# Minibinder design review: a Chloroflexota nucleotidyltransferase domain protein

The target was the polymerase beta nucleotidyltransferase domain-containing protein from Chloroflexota, or possibly one domain of it.

Target sequence: MNAASWVESLVAWCRTRNIGLCVLFGSRARGNARPDSDYDLALKPVRAPAPLDRIAWQVELEDLLGANVSLVLLTPATDPVLGWEIARDGRLLYERDRGSWMQERARLWHLYNDALPFRRALAESLRRYADEVLRGS

Starting binder: MSKEEELEVLHAQVKAIAENYKGDREILKFIIIDLILKLFKNYLTEEELKKVEAVAEYMKRKYFTVEEVIDILFELALKLLEERKEKKKKQ

The two are predicted to dock like this:
């Protein structure tokens, strides 16, 4: 699948689904992807999808690209570490309103910086909890 | 209470557990999937549960949040119960 073909199809899909922002990230955005690497896509929809539509979007995008897709929705609840990866590496594919990507990058950067010390402490606590559950199984 | 109503109550309870958990969300996702599948044994047939397990395994390998996983699995369970009722009406 060539770049011009899938980008045009992706833009049309975004308009049909009322997407505000679509960003490529991960290895394909960094330029070090293998041929079988996932397309890592971050979307900011205008309105949150119903749960079954969320997984349907995943499948639709895989059919559209003819490849595996790892789809992330950009929300206030986005994991700060993943959000920073998207802001750092992201390549804009579609924005409905000009400037939306610049605003979202700033939001993701602030989310990451606010979470740094908290993330370290909680990661250790969750790992201990998971160890307890697995031992009790 | 109907099975559907019981699932809606469980849905709210699992969401509350996840919302109150302040630890690593990726690890929580795996724990929550295991919990949900165990809960669903009381509501779904073995065939239906296999379908839910397949969707859950798919979501483990992709970027789904804990909240998305919970909502998707409970909506899938409700859909499977509705399909079961539709099959009984046709029989």
């Amino acid at each position: 699948m060539n770049a011009a073909s899938w980008v045009e199809s992706l833009v049309a899909w975004c308009r049909t689904r009322n997407i505000g922002l679509c960003v490529l990230f991960g290895s394909r955005a960094r330029g070090n992807a293998r041929p079988d690497s996932d397309y890592d896509l971050a979307l900011k929809p205008v309105r949150a999808p119903a749960p079954l539509d969320r997984i349907a979007w995943q499948v639709e995008l895989e059919d559209l690209l003819g490849a595996n897709v790892s789809l992330v929705l950009l929300t206030p609840a986005t994991d700060p570490v993943l959000g920073w990866e998207i802001a750092r590496d992201g390549r804009l594919l579609y924005e409905r309103d000009r400037g939306s990507w610049m605003q979202e990058r700033a939001r993701l950067w602030h989310l990451y910086n606010d979470a740094l010390p908290f993330r370290r402490a909680l990661a250790e606590s969750l790992r201990r909890y998971a160890d307890e559950v697995l031992r009790g199984s | 209470m109907s099975k559907e109503e019981e699932l809606e109550v469980l849905h709210a309870q699992v969401k509350a557990i996840a919302e109150n958990y302040k630890g690593d969300r990726e690890i929580l996702k795996f724990i929550i999937i295991d919990l949900i599948l165990k809960l669903f044994k009381n509501y779904l047939t073995e065939e239906e549960l296999k379908k839910v397990e397949a969707v859950a395994e798919y979501m483990k390998r992709k970027y789904f949040t804990v909240e998305e996983v919970i909502d998707i699995l409970f909506e899938l369970a409700l859909k499977l119960l509705e399909e079961r009722k539709e099959k009984k009406k046709k029989q």

Every structure and binding effect described here was computed, not measured.

## Helices 3 and 4

Step 1 made D71P in binder helix 4, where the aspartate rested against target P51. According to the structural model, binding was essentially unaffected, so the parent sequence stayed. Proline kept that contact, suggesting that it did not depend on charge.

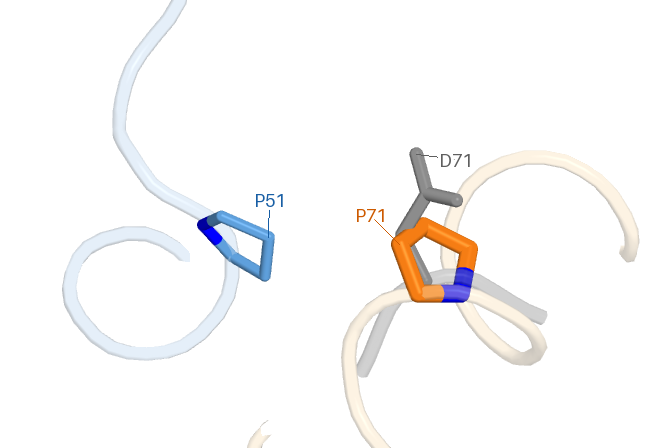
D71P beside target P51, with the old side chain gray, the new one orange and target residues blue. The close-ups each come from a single predicted structure, whose polar contacts are dashed; some don't hold up in repeat predictions, and the text doesn't count them.

Step 2 combined D24V, Y58T and K79I. Binder D24 had no stable partner, Y58 hydrogen-bonded to target Q58 and E62, and K79 lay against target L52. Predicted binding seemed lower than for the parent sequence, which was retained. I79 still met target L52, but T58 only grazed target I55, and the pose shifted. Threonine was probably too short to replace tyrosine, though its effect was not isolated.

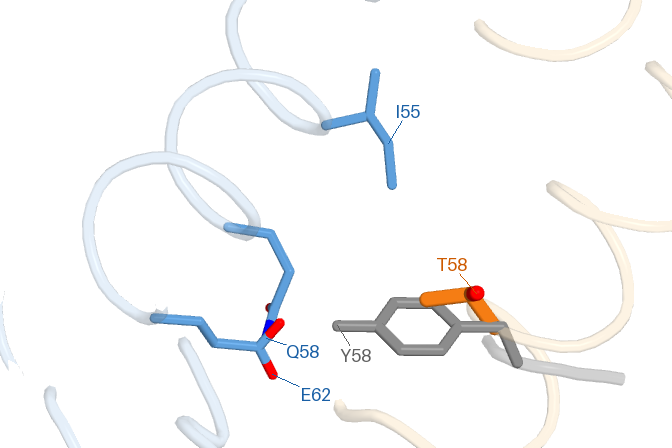
Y58T with target I55, Q58 and E62.

Step 3 tried E75F, replacing a glutamate that touched target P51 and L52. In a word, the prediction was worse, and the substitution was dropped. The binder could not be placed reliably, perhaps because the ring was too bulky for this spot.

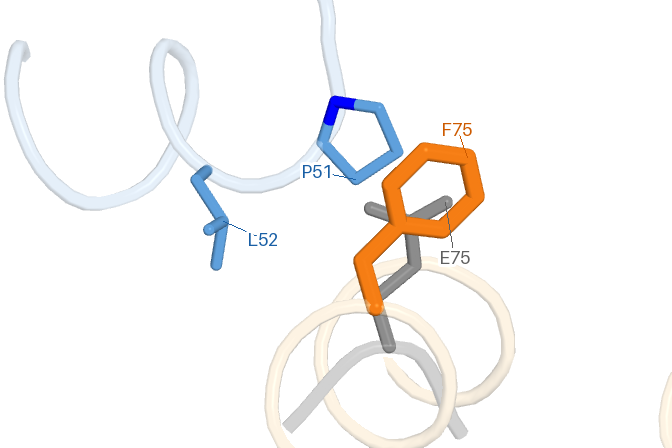
E75F with target P51 and L52.

## Around target R54 and I55

Step 4 joined L28F, Y63L and I72F. Binder L28 had no lasting contact, while I72 sat against target P51 and I55. Binder Y63 touched target F25, S70 and V72 and made a backbone hydrogen bond to target R54. The model expected binding to fall sharply, and the set was discarded. No dependable pose emerged. Crowding at position 72 or loss of the tyrosine ring could have contributed.

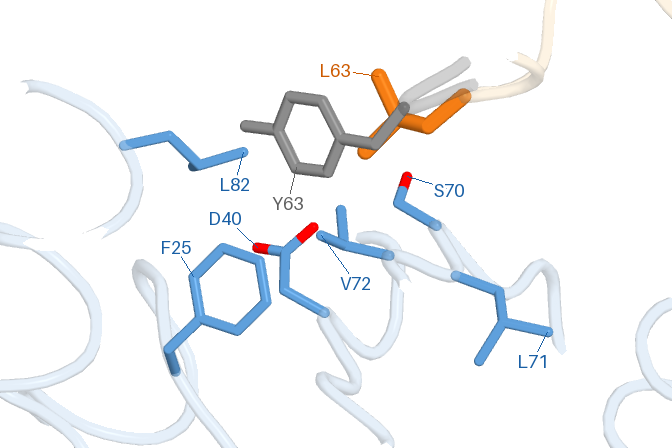
Y63L among target F25, D40, S70, L71, V72 and L82.

Step 5 made E68Y, at a glutamate that lay along target R54 and formed a salt bridge with it. This amounted to a major downgrade in predicted binding and was not kept. The pose was uncertain, but a neutral tyrosine presumably could not replace the charge pairing with arginine.

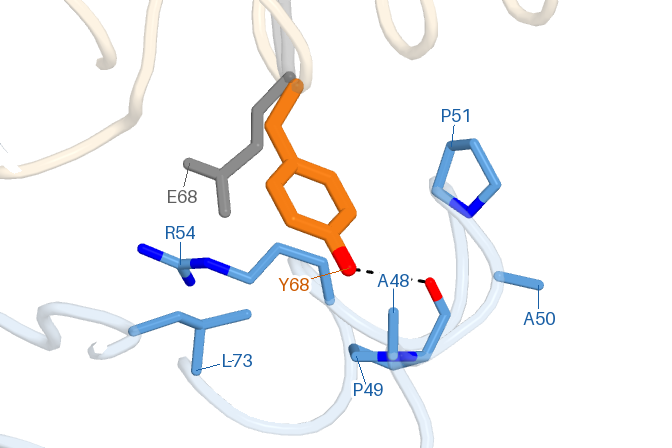
E68Y with target R54 and nearby residues, including P51 and L73.

Step 6 introduced M59Y in helix 3, where methionine contacted target I55. According to the structural model, binding decreased greatly, so methionine stayed. No trustworthy arrangement was found; a rigid aromatic ring may not have fitted where a flexible chain had.

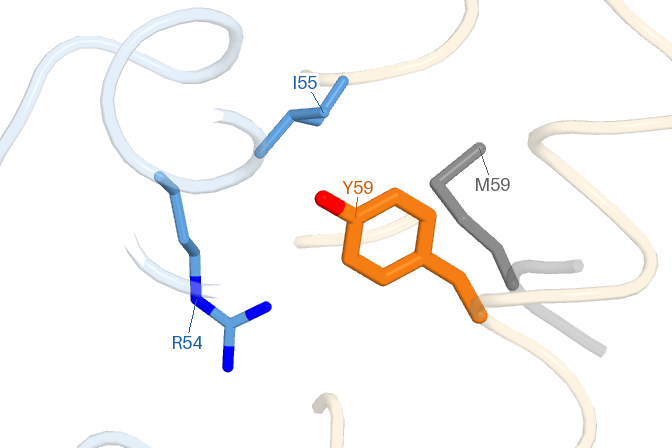
M59Y beside target R54 and I55.

## The binder's loops and the target's P51–L52 patch

Step 7 placed G23Y in a loop, at a glycine with no regular target contact. Computed binding seemed level with the parent sequence, which stood. Tyrosine found no partner either, and the contact changes around binder Y58 and K62 apparently had little net effect.

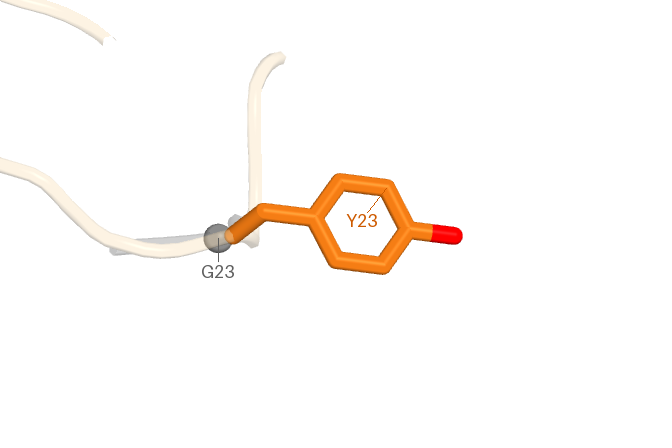
G23Y, with the old binder laid onto the new pose and no target residue close enough to draw.

Step 8 tested E75V, at the glutamate facing target P51 and L52. The one-word forecast was neutral, and valine was not adopted. It touched the same two residues, so the acid group appeared dispensable.

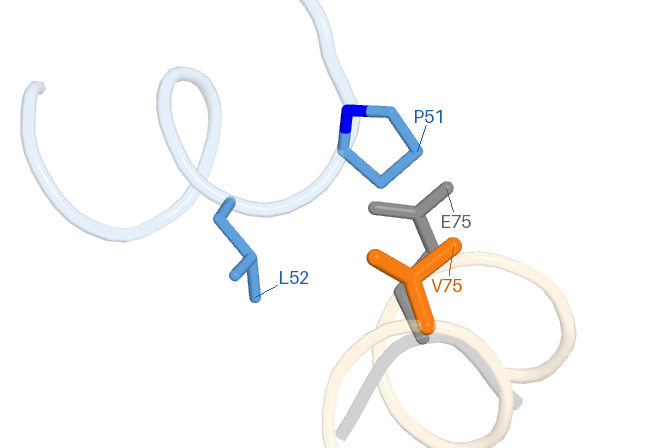
E75V with target P51 and L52.

Step 9 made K62M. This loop lysine formed salt bridges with target D38 and E62 and hydrogen-bonded to the backbone of target V69. Binding was expected to drop steeply, and lysine was retained. The variant had no reliable pose. Methionine is similarly long and flexible but lacks the charged amine, which was probably what this acidic patch needed.

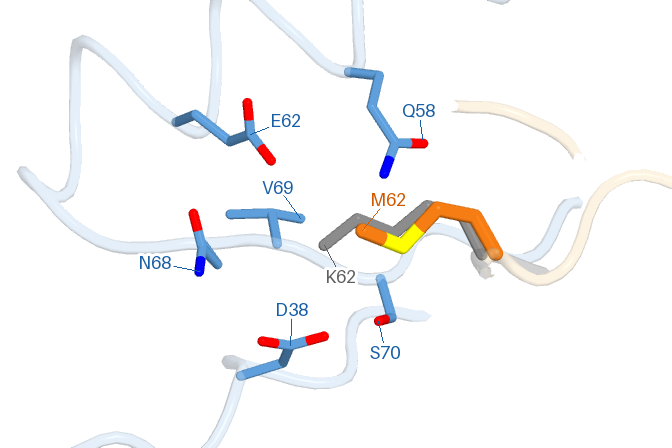
K62M among target D38, Q58, E62, N68, V69 and S70.

Step 10 tried E75A, again replacing the glutamate against target P51 and L52. It counted as a predicted upgrade to binding and became the parent sequence. Alanine preserved both contacts. With valine neutral and phenylalanine unfavorable, the likeliest reading was that this nonpolar patch suited a small, uncharged neighbor.

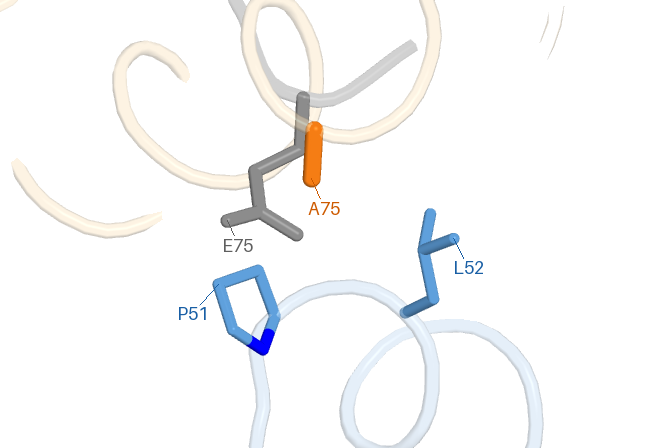
E75A with target P51 and L52.

## Helix 3 and positions outside the interface

Step 11 combined L10P, T45E and M59I. Binder L10 and T45 had no consistent target contacts, and M59 by now only brushed target I55. According to the structural model, binding increased, and all three substitutions were carried forward.

I59 packed against target I55, and binder Y58 gained contact with target V59 while losing its hydrogen bond to target Q58. Binder K62 moved its hydrogen bond from target V69 to N68, and binder Y63 left target F25. A compact, branched side chain plausibly fitted position 59 better than methionine or tyrosine, but M59I was never tested alone.

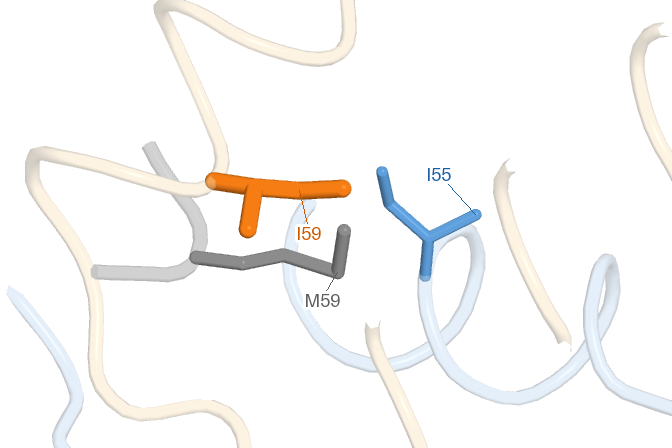
M59I beside target I55.

Step 12 brought together A54Y, Y58K and A75E. Binder A54 had no stable contact, and A75 met target P51 and L52. Binder Y58 lay across target I55, Q58 and V59 and hydrogen-bonded to target E62. Modelled binding seemed far lower than for the parent sequence, so none was kept.

Neither Y54 nor K58 engaged the target, while E75 held its position's contacts. Binder K62 lost its links to target E62 and N68, although binder Y63 picked up target F25, S70 and L71. Losing the ring at 58 and reversing the alanine substitution probably both contributed.

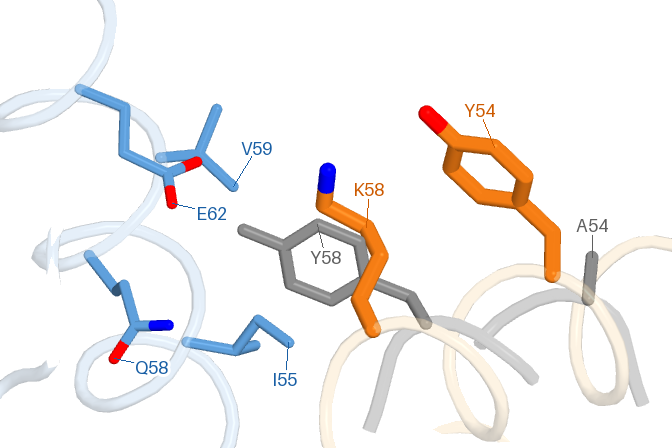
Y58K and A54Y with target I55, Q58, V59 and E62.

Step 13 made K38E in helix 2, at a lysine without a persistent target contact. Summed up in a word, the prediction was better, and this variant became the parent sequence. Glutamate had no steady partner either, so the contacts did not explain the gain.

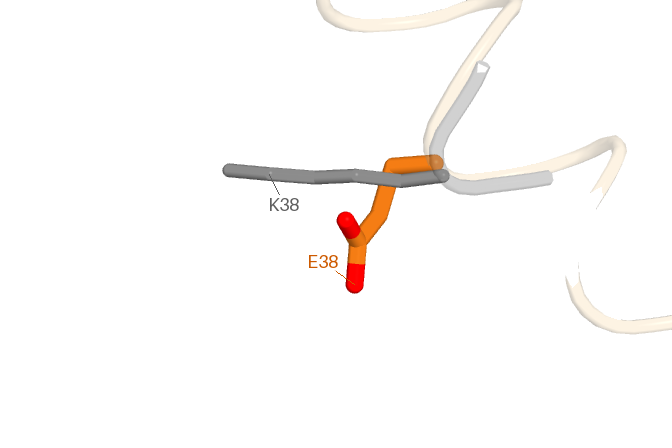
K38E, with no target residue near enough to draw.

## Helix 4 and the aromatic loop

Step 14 combined Y63Q, I72G and A75V. Binder Y63 touched target V72 and made its backbone hydrogen bond to target R54. Binder I72 met target P51 and I55, and A75 met target P51 and L52. The model expected a large fall in binding, and the parent sequence stood. No convincing pose remained. Glycine removes a hydrophobic side chain and tends to destabilize helices, making I72G a plausible but unproven cause.

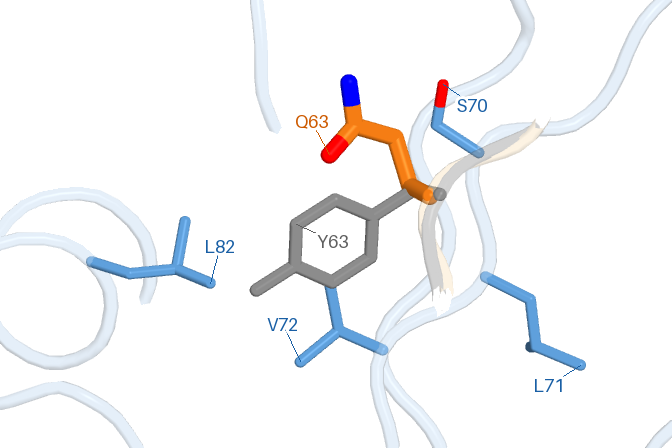
Y63Q, laid onto the earlier design's pose, with target S70, L71, V72 and L82.

Step 15 made I72V alone, at the isoleucine against target P51 and I55. It was a severe downgrade in computed binding and was set aside. Valine still reached both residues, and binder K62 gained contact with target Q58. The contacts did not account for so large a loss, though a side chain one carbon smaller may have packed less snugly.

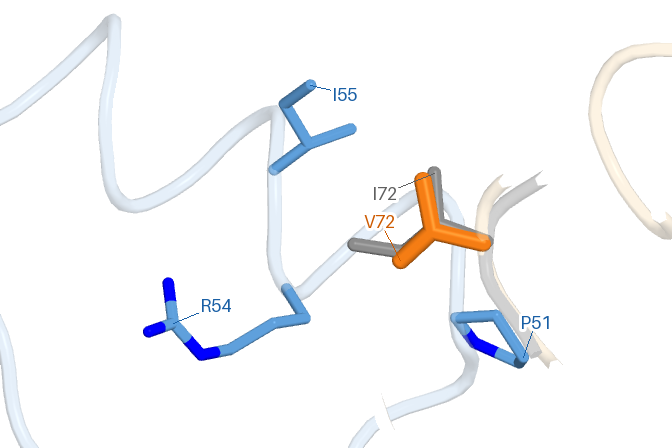
I72V with target P51, R54 and I55.

Step 16 joined Y58K, F64Y and V66I. Binder Y58 covered target I55, Q58 and V59 and hydrogen-bonded to target E62. Binder F64 rested on target R54, I55 and Q58, while V66 had no regular partner. According to the structural model, binding decreased greatly, and the set was dropped.

Y64 kept its packing and added hydrogen bonds to target R54 and Q58, but K58 and I66 made no stable contacts. Binder K62 exchanged its bonds to target E62 and N68 for a salt bridge with target D38, and binder Y63 gained target F25 and D40. The resemblance to step 12 pointed to Y58K, without isolating it.

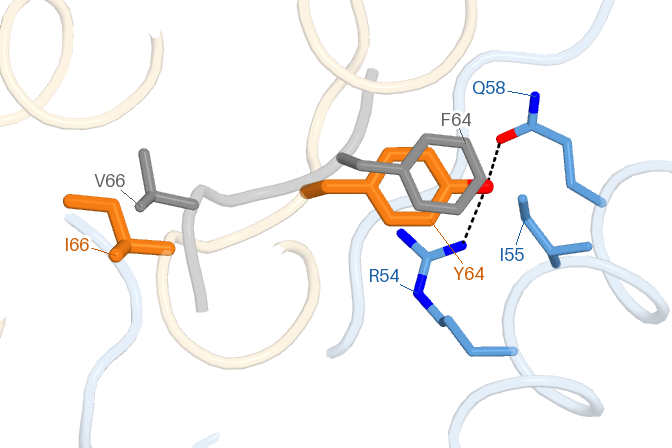
F64Y and V66I with target R54, I55 and Q58.

## The whole interface

The best design came from step 13 and carried L10P, K38E, T45E, M59I and E75A. It was predicted to bind far better than the start, with a confidently modelled interface.

Final binder: MSKEEELEVPHAQVKAIAENYKGDREILKFIIIDLILELFKNYLEEEELKKVEAVAEYIKRKYFTVEEVIDILFALALKLLEERKEKKKKQ

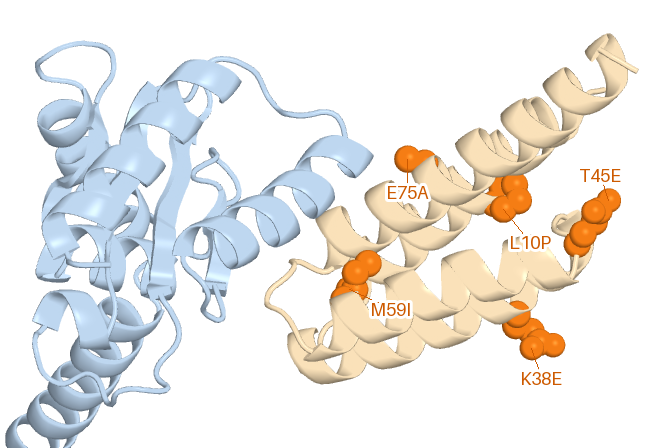
The final complex, with the target pale blue, the binder pale orange and side chains that differ from the start as orange spheres.

The predictions favored closely fitted nonpolar side chains against target P51, L52 and I55: isoleucine at binder position 72, alanine at 75 and, less certainly, isoleucine at 59. They also favored complementary charges, with binder E68 paired to target R54 and binder K62 to target E62. The aromatics at binder Y58, Y63 and F64 looked worth keeping, although each was changed only alongside other substitutions. Glutamate at binder position 38 was preferred for no visible reason.

The predictions argued against aromatic rings at binder positions 59 and 75, removing the charge at 62 or 68, and even a small trim of I72. More tentatively, they disfavored a short or positively charged replacement for binder Y58.